Our starting design was a 70-residue minibinder that sat with its first and fourth helices against the strands of an ISL3 family transposase from Streptomyces. All structures and binding effects here were predicted by computation, and none was measured.

The target had this sequence: MLLPHLSGVVVELVERSVGGITMHARVRAADALCPHCRSASGRVHGRYLRRLSDAAISGTRVVIELLIRRFRCLNAACAAVTFAEQVTGLTSPHARYTPLMRGTLTSIALALAGRAGGRLAVALGVPVAKDTLLRLLRAFPEEPAGQVRVLGVDDFALRKGDSYATILVDLERRRPIDVLPGRDAEPLAAWLRDHPEVEVICRDRAGVYVEGARTGAPQAVQVADAWHLWKTSARRSRRRSAPITPACGPCSRKCRHPNPPTRPLMTQAR

The binder began as: NNGEDFENRFEQFYRYFPAFADEDRARIEREFIDMMRARGFDPFADFDDPEMQEAMLDFMRKMIRRLNAR

The predicted pose of the binder on its target:
Amino acid sequence: MLLPHLSGVVVELVERSVGGITMHARVRAADALCPHCRSASGRVHGRYLRRLSDAAISGTRVVIELLIRRFRCLNAACAAVTFAEQVTGLTSPHARYTPLMRGTLTSIALALAGRAGGRLAVALGVPVAKDTLLRLLRAFPEEPAGQVRVLGVDDFALRKGDSYATILVDLERRRPIDVLPGRDAEPLAAWLRDHPEVEVICRDRAGVYVEGARTGAPQAVQVADAWHLWKTSARRSRRRSAPITPACGPCSRKCRHPNPPTRPLMTQAR
Amino acid sequence: NNGEDFENRFEQFYRYFPAFADEDRARIEREFIDMMRARGFDPFADFDDPEMQEAMLDFMRKMIRRLNAR
């Protein structure tokens, strides 16, 4: 209960030293399933210790020394004569961090540069190299499994002055997610029908996007031109906001809405 | 000149990826050039050809997925 990520193990001893806390644990289950043939086995062939870095407790480093059993596969037809047990939610092949710790380190890496993230990890009781944080970030899957709640819709030129495309952006995660041909209503409507979780659509004033959003996501609230404001403020100092009337003001794609700086000091070309 | 036109075409695309270093942008542009040439297009000519425009969109989708997967 206190440490729910440890529900699959029995903590037999907790040691404290100058280096931190070491939890000595064994796997709770009496047997394991062979990963090759799925036959259950309770016949222990050998044992070894596996060390996992876990999330700190009150700023103190935590290591789990987990006694892993190697079982004999009882299926005589199985090519894997023995196998090591795994604990769901705690162990995975080659991992040196618990899922809880890996999630914490990944969040640090996403929020901070590797040097600053490494300093924060040390302060939180988990000394890791910045290269480890960068590797975790690169290994973090950018699954499209996330729900897109706030969608940004904008056009851009494929050919200067003639042909266009539409870019779709997850404004909460601040990343593009798809590109559509042209700047037409139906491709947007089709995309939105496949993403019913969308609650807010931020778009420019183009009538085709209004129609596409109305058709594809009638339940979503449409907001004019907020995408441009988001992009600009996210890159530099806070942009001074001008009041936007509740009625759709005279917004345009070119504006540093609410102010129309032709070229803000942040020099967008650089 | 064709070099300046090329950079302008990607300008809006890069505005959505402000966190990437210049080396990433150069690598993306090189991959685009290689992909266009492999399909028989001149990546520095005008983009009048609808087939080239569709190929450019496909490249951008692949790049979005690769960059988001990092």

From the binder's first helix, Tyr16 hydrogen-bonded to target Asp154 and nestled against target Ile167, Val169 and Trp227. Its fourth helix covered target Phe156, Leu158 and much of the stretch from Arg175 to Pro181. Each step was made from, and compared with, the best design so far, the reference.

We began with D46Y+M56S+I64N. Loop residue Asp46 had no steady partner, while in the fourth helix Met56 touched target Leu158 and Ile64 covered target Pro176, Ile177 and Asp178. The variant was a poorer predicted binder and could not be placed reliably. Polar replacements may have spoiled hydrophobic packing, though no single mutation could be blamed.

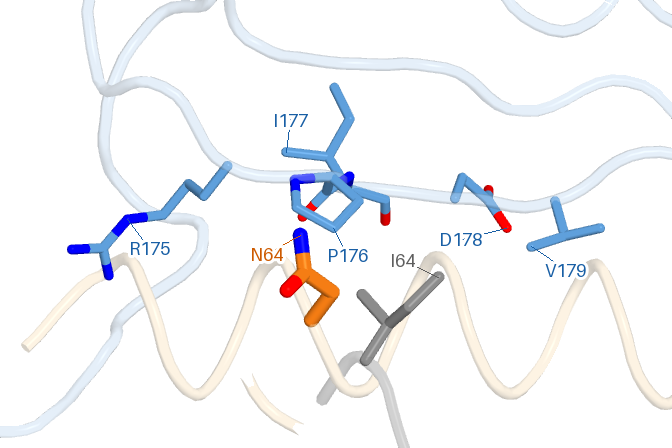
I64N on the earlier pose beside target Arg175 to Val179, with the old side chain gray, the new one orange and target residues blue. Only one of the repeated predictions is pictured each time, with dashes for its possible hydrogen bonds; the description keeps to bonds found in a majority of the models.

Next, D46L changed that loop aspartate alone. It scored below the reference, again without a dependable pose. Lost contacts could not explain this; perhaps aspartate helped shape the loop.

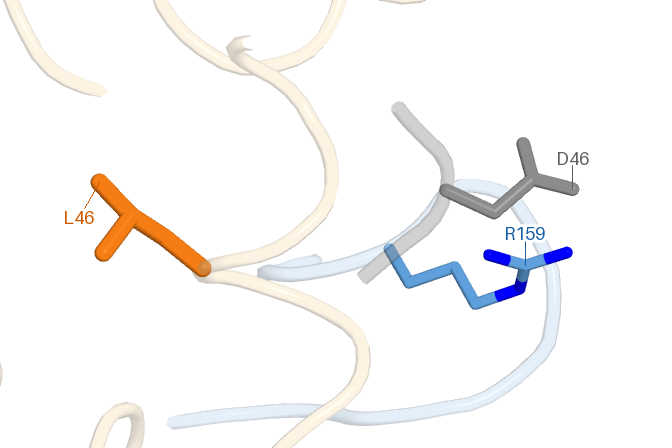
D46L on the earlier pose, near target Arg159.

F17V shrank a loop residue that rested on target Pro176. Predicted binding was about the same. Valine still reached the proline in a shifted pose, suggesting that this contact did not require an aromatic ring.

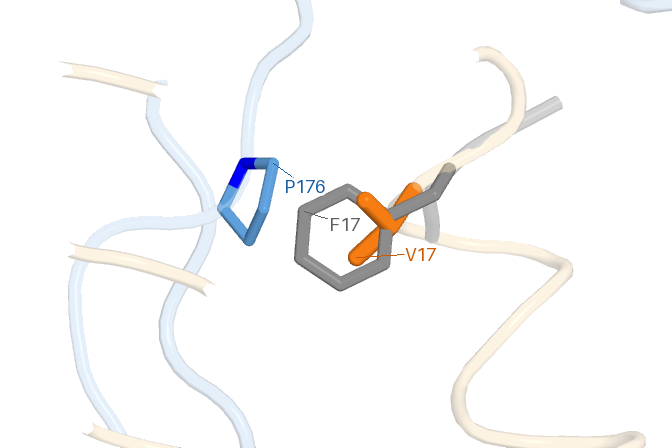
F17V beside target Pro176.

In the fourth helix, L57I reshaped a side chain lying against target Leu158, Val179 and Pro181. It scored level with the reference. Isoleucine kept those partners and added target Ala165, so either branched shape apparently suited this hydrophobic patch.

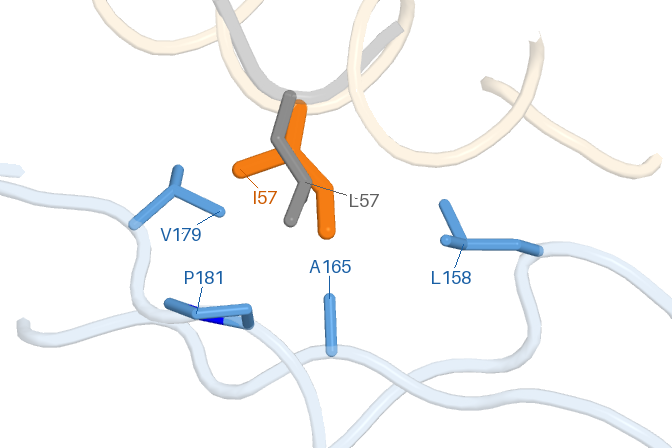
L57I among target Leu158, Ala165, Val179 and Pro181.

F47Q replaced a loop phenylalanine that only grazed target Leu158, Arg159 and Ser163. The prediction hardly moved, and the start remained the reference. Glutamine hydrogen-bonded to target Arg159, perhaps an even trade for the ring.

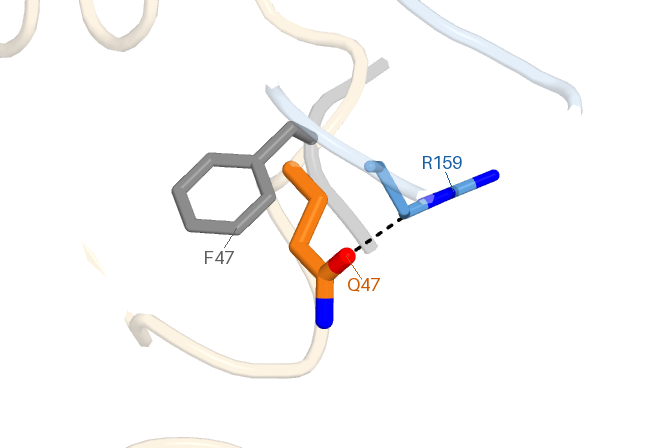
F47Q beside target Arg159.

Then came Q12Y+D48Y+N68D. Gln12 had touched target Phe156, Asp48 had paired with target Arg159 near the like-charged Asp162, and Asn68 had met target Arg175 and the backbone of Pro176. This was a predicted gain and became the reference.

Tyr12 lay against target Phe156, Tyr48 merely brushed target Arg159, and Asp68 formed a salt bridge with target Arg175. As the pose shifted, binder Met60 reached target Val179 and binder Lys62 reached target Ala109 and Leu110, while binder Arg61 lost its bridge to target Asp178. Aromatic packing and better charge matching may both have helped, but this step could not separate them.

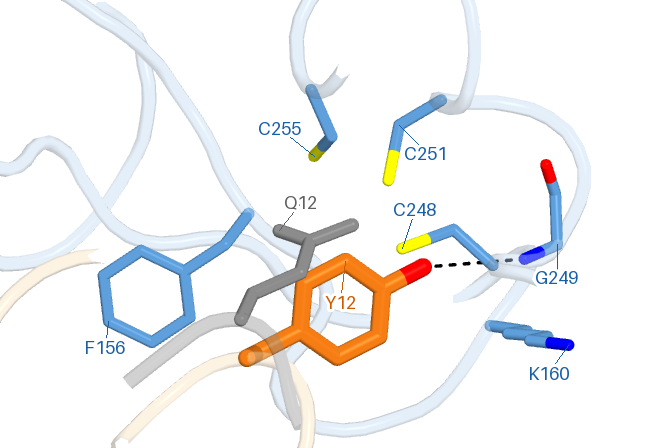
Q12Y with target Phe156, Lys160 and nearby cysteines.

R65V removed a fourth-helix arginine that leaned on target Glu142. With no clear predicted gain or loss, it was not kept. Valine found no lasting partner, and binder Lys62 let go of target Ala109, Leu110 and Leu112, suggesting that these contacts contributed little.

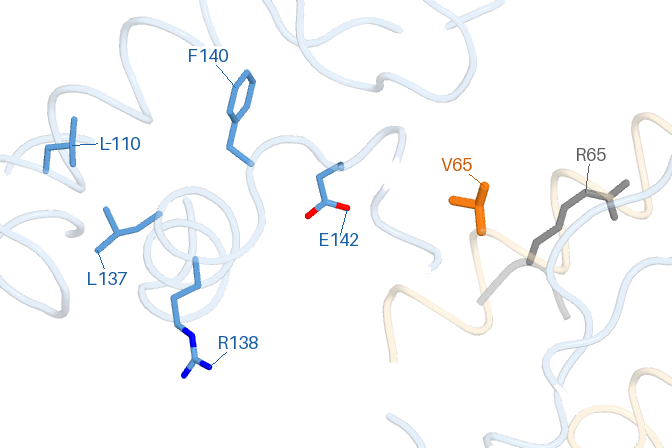
R65V near target Leu110, Leu137, Arg138, Phe140 and Glu142.

The following step was F47W+R61L+K62W. Phe47 had skimmed target Leu158 and Arg159, and Arg61 had hydrogen-bonded to the backbone of target Val179. Lys62 had bonded to the target backbone at Ala109 and Leu112 while touching Leu110 and Leu137. The combination scored far below the reference. No reliable pose emerged; added bulk or lost positive charge could have been responsible.

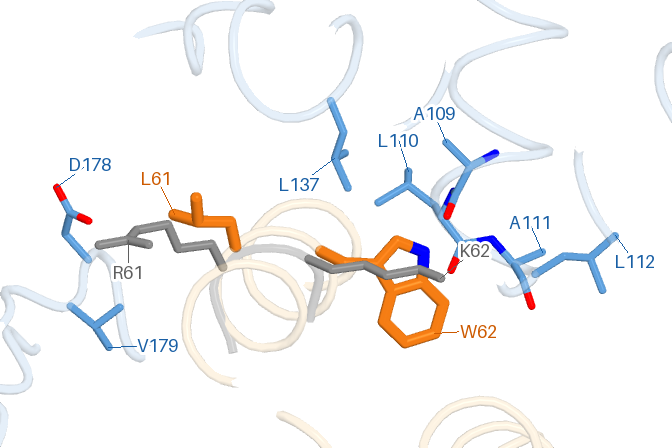
R61L+K62W on the earlier pose, with target Ala109 to Leu112, Leu137, Asp178 and Val179.

F44Y added a hydroxyl to a loop residue with no steady target contact. The result was a better predicted binder and was carried forward. The pose shifted, but Tyr44 had no regular partner either, so the contacts left this gain unexplained.

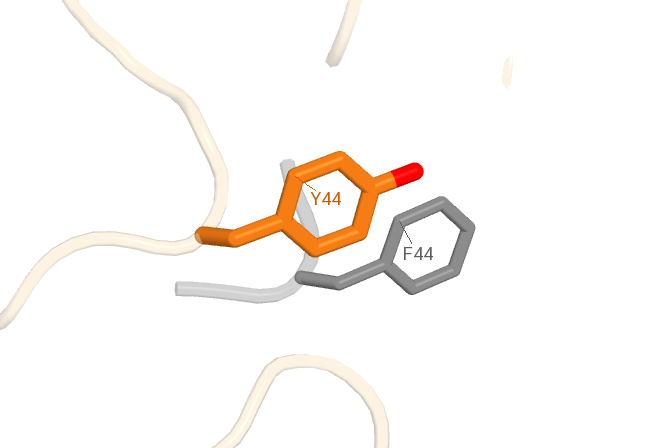
F44Y, with no target residue close enough to draw.

D68N restored the original asparagine where aspartate had paired with target Arg175. This was predicted to destabilize the complex. Asn68 bonded to the backbone of target Pro176 instead. Because this step isolated one of the earlier three mutations, it supported the value of a negative charge facing that arginine.

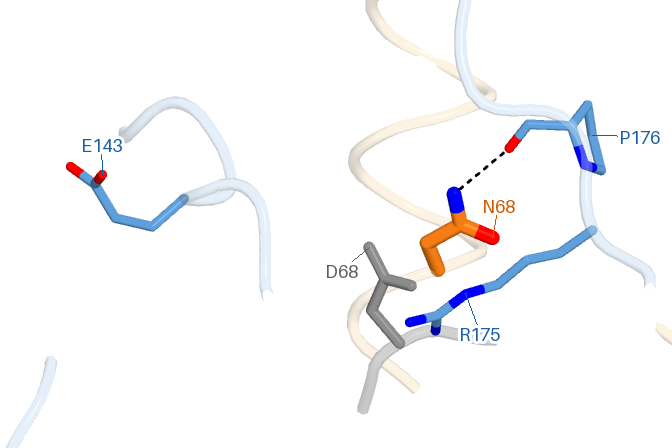
D68N with target Glu143, Arg175 and Pro176.

Nearby, R66L replaced an arginine that hydrogen-bonded to the backbone of target Leu110. The predicted loss was large. The binder took a different pose in which leucine had no steady contact, so the long, charged side chain may have helped orient the fourth helix.

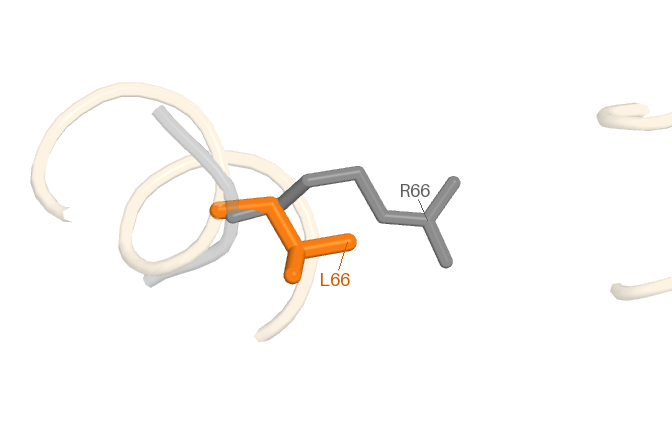
R66L on the new pose, with no target residue close enough to draw.

In the third helix, R25M changed an arginine with no lasting hold on the target. It gave a far poorer predicted binder, whose placement was uncertain. The interface offered no explanation, though Arg25 might have supported the binder's own fold.

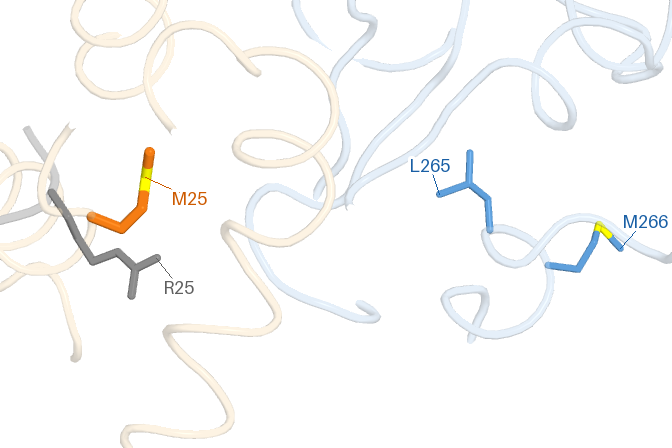
R25M near target Leu265 and Met266.

Y14W+F47E+R66F combined three sites. Tyr14 in the first helix had no steady partner, Phe47 lightly touched target Leu158 and Arg159, and Arg66 held the backbone of target Leu110. The variant scored far below the reference. In a different pose, Phe66 met target Leu134, while Trp14 and Glu47 made no consistent contact. Losing Arg66 was a plausible cause, given R66L, although the other mutations could have contributed.

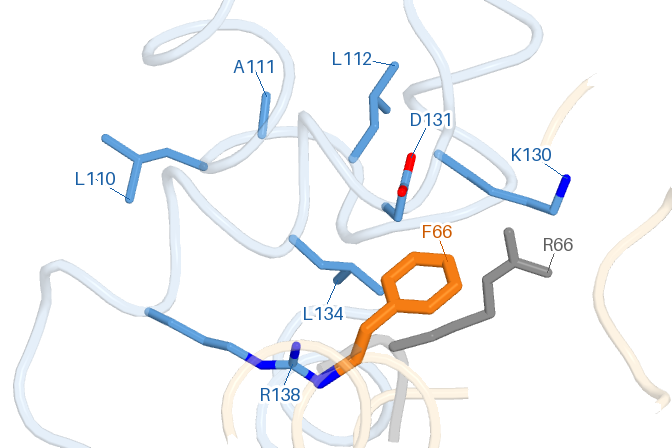
R66F amid target residues including Leu110, Leu134 and Arg138.

D46E lengthened the loop aspartate, which in this reference formed a salt bridge with target Arg159. A predicted loss followed. Glutamate scarcely reached the arginine despite keeping the charge. Together with D46L, this suggested that the loop preferred a side chain both short and acidic.

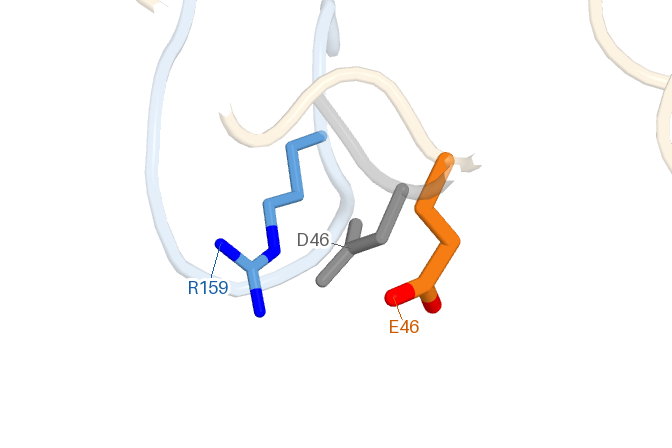
D46E beside target Arg159.

R9F changed a first-helix arginine that had no steady target contact. It scored far above the reference and replaced it. The binder adopted a different pose, with Phe9 against target Phe156 and Leu158. The ring probably buried hydrophobic strand surface that a charged arginine suited poorly.

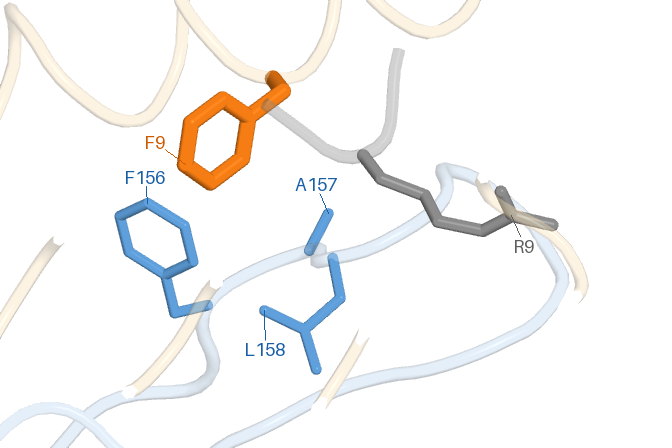
R9F with target Phe156, Ala157 and Leu158.

In A38M+F41D+L57M, neither third-helix Ala38 nor loop Phe41 had a regular target partner, whereas Leu57 covered target Leu158, Val179 and Pro181. The set was predicted to destabilize the complex greatly and gave no trustworthy pose. Disturbed packing within the binder or at the interface was possible, but the effects could not be separated.

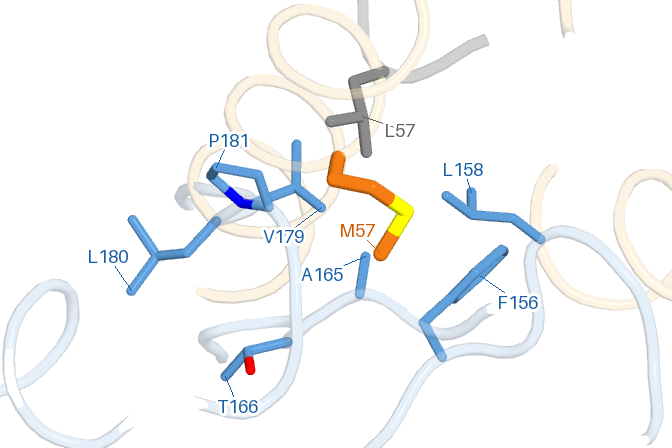
L57M on the earlier pose, among target residues including Leu158, Val179 and Pro181.

D5A+R15S+F17W altered the first helix and the adjoining loop. Asp5 had formed a salt bridge with target Arg159, Arg15 had lain on target Trp227 with its backbone bonded to target Trp230, and Phe17 had touched target Pro176. This was a far poorer predicted binder, with no settled pose. Trimming two interface side chains may have cost contacts, and tryptophan may have crowded the proline.

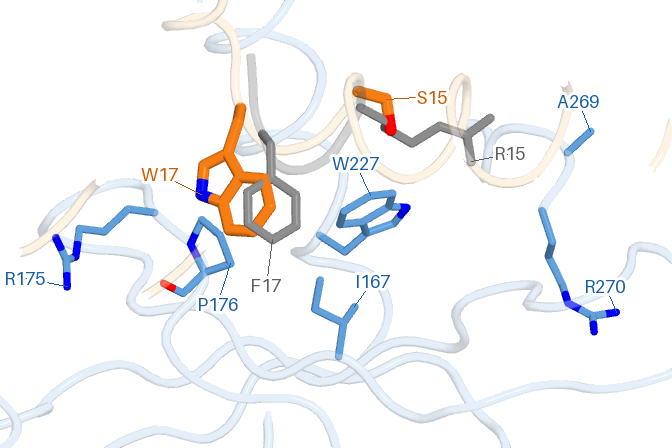
R15S+F17W on the earlier pose, with target residues including Ile167, Pro176 and Trp227.

The best design overall therefore carried R9F+Q12Y+F44Y+D48Y+N68D. It was a far better predicted binder than the start, with a confidently modelled interface.

Its sequence was: NNGEDFENFFEYFYRYFPAFADEDRARIEREFIDMMRARGFDPYADFYDPEMQEAMLDFMRKMIRRLDAR

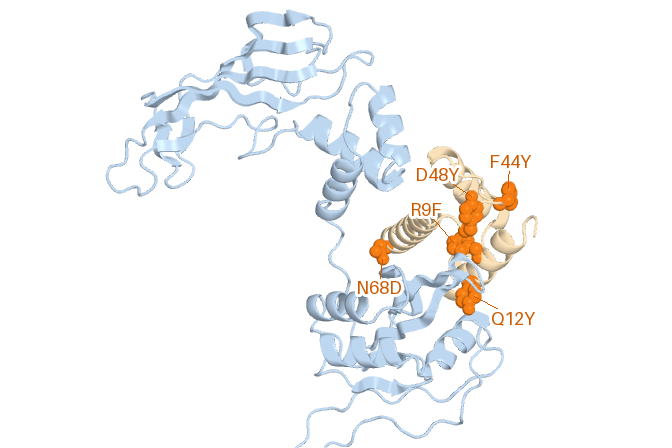
The final complex, with the target pale blue, the binder pale orange and side chains that differ from the start as orange spheres.

So what did this target want? The predictions favored hydrophobic cover over its strands. Aromatic binder residues Phe9, Tyr12 and Tyr16 gathered around target Phe156, with the clearest evidence for Phe9, and Tyr16 also bonded to target Asp154. Aliphatic binder residues Met56, Leu57, Met60 and Ile64 extended that cover across target Leu158, Pro176 and Val179. Valine was tolerated at binder position 17, as was isoleucine at 57.

Around that patch, the predictions favored acids facing the target's arginines: binder Asp68 at Arg175 and, though never tested alone, binder Asp5 at Arg159. They also favored the binder's Tyr44 and retaining its Arg25, Asp46 and Arg66, even though these lay outside the final interface. They disfavored hydrophobic replacements for those three charged residues and, less conclusively, combinations that made the fourth helix's packing face polar or trimmed the first helix's charged contacts.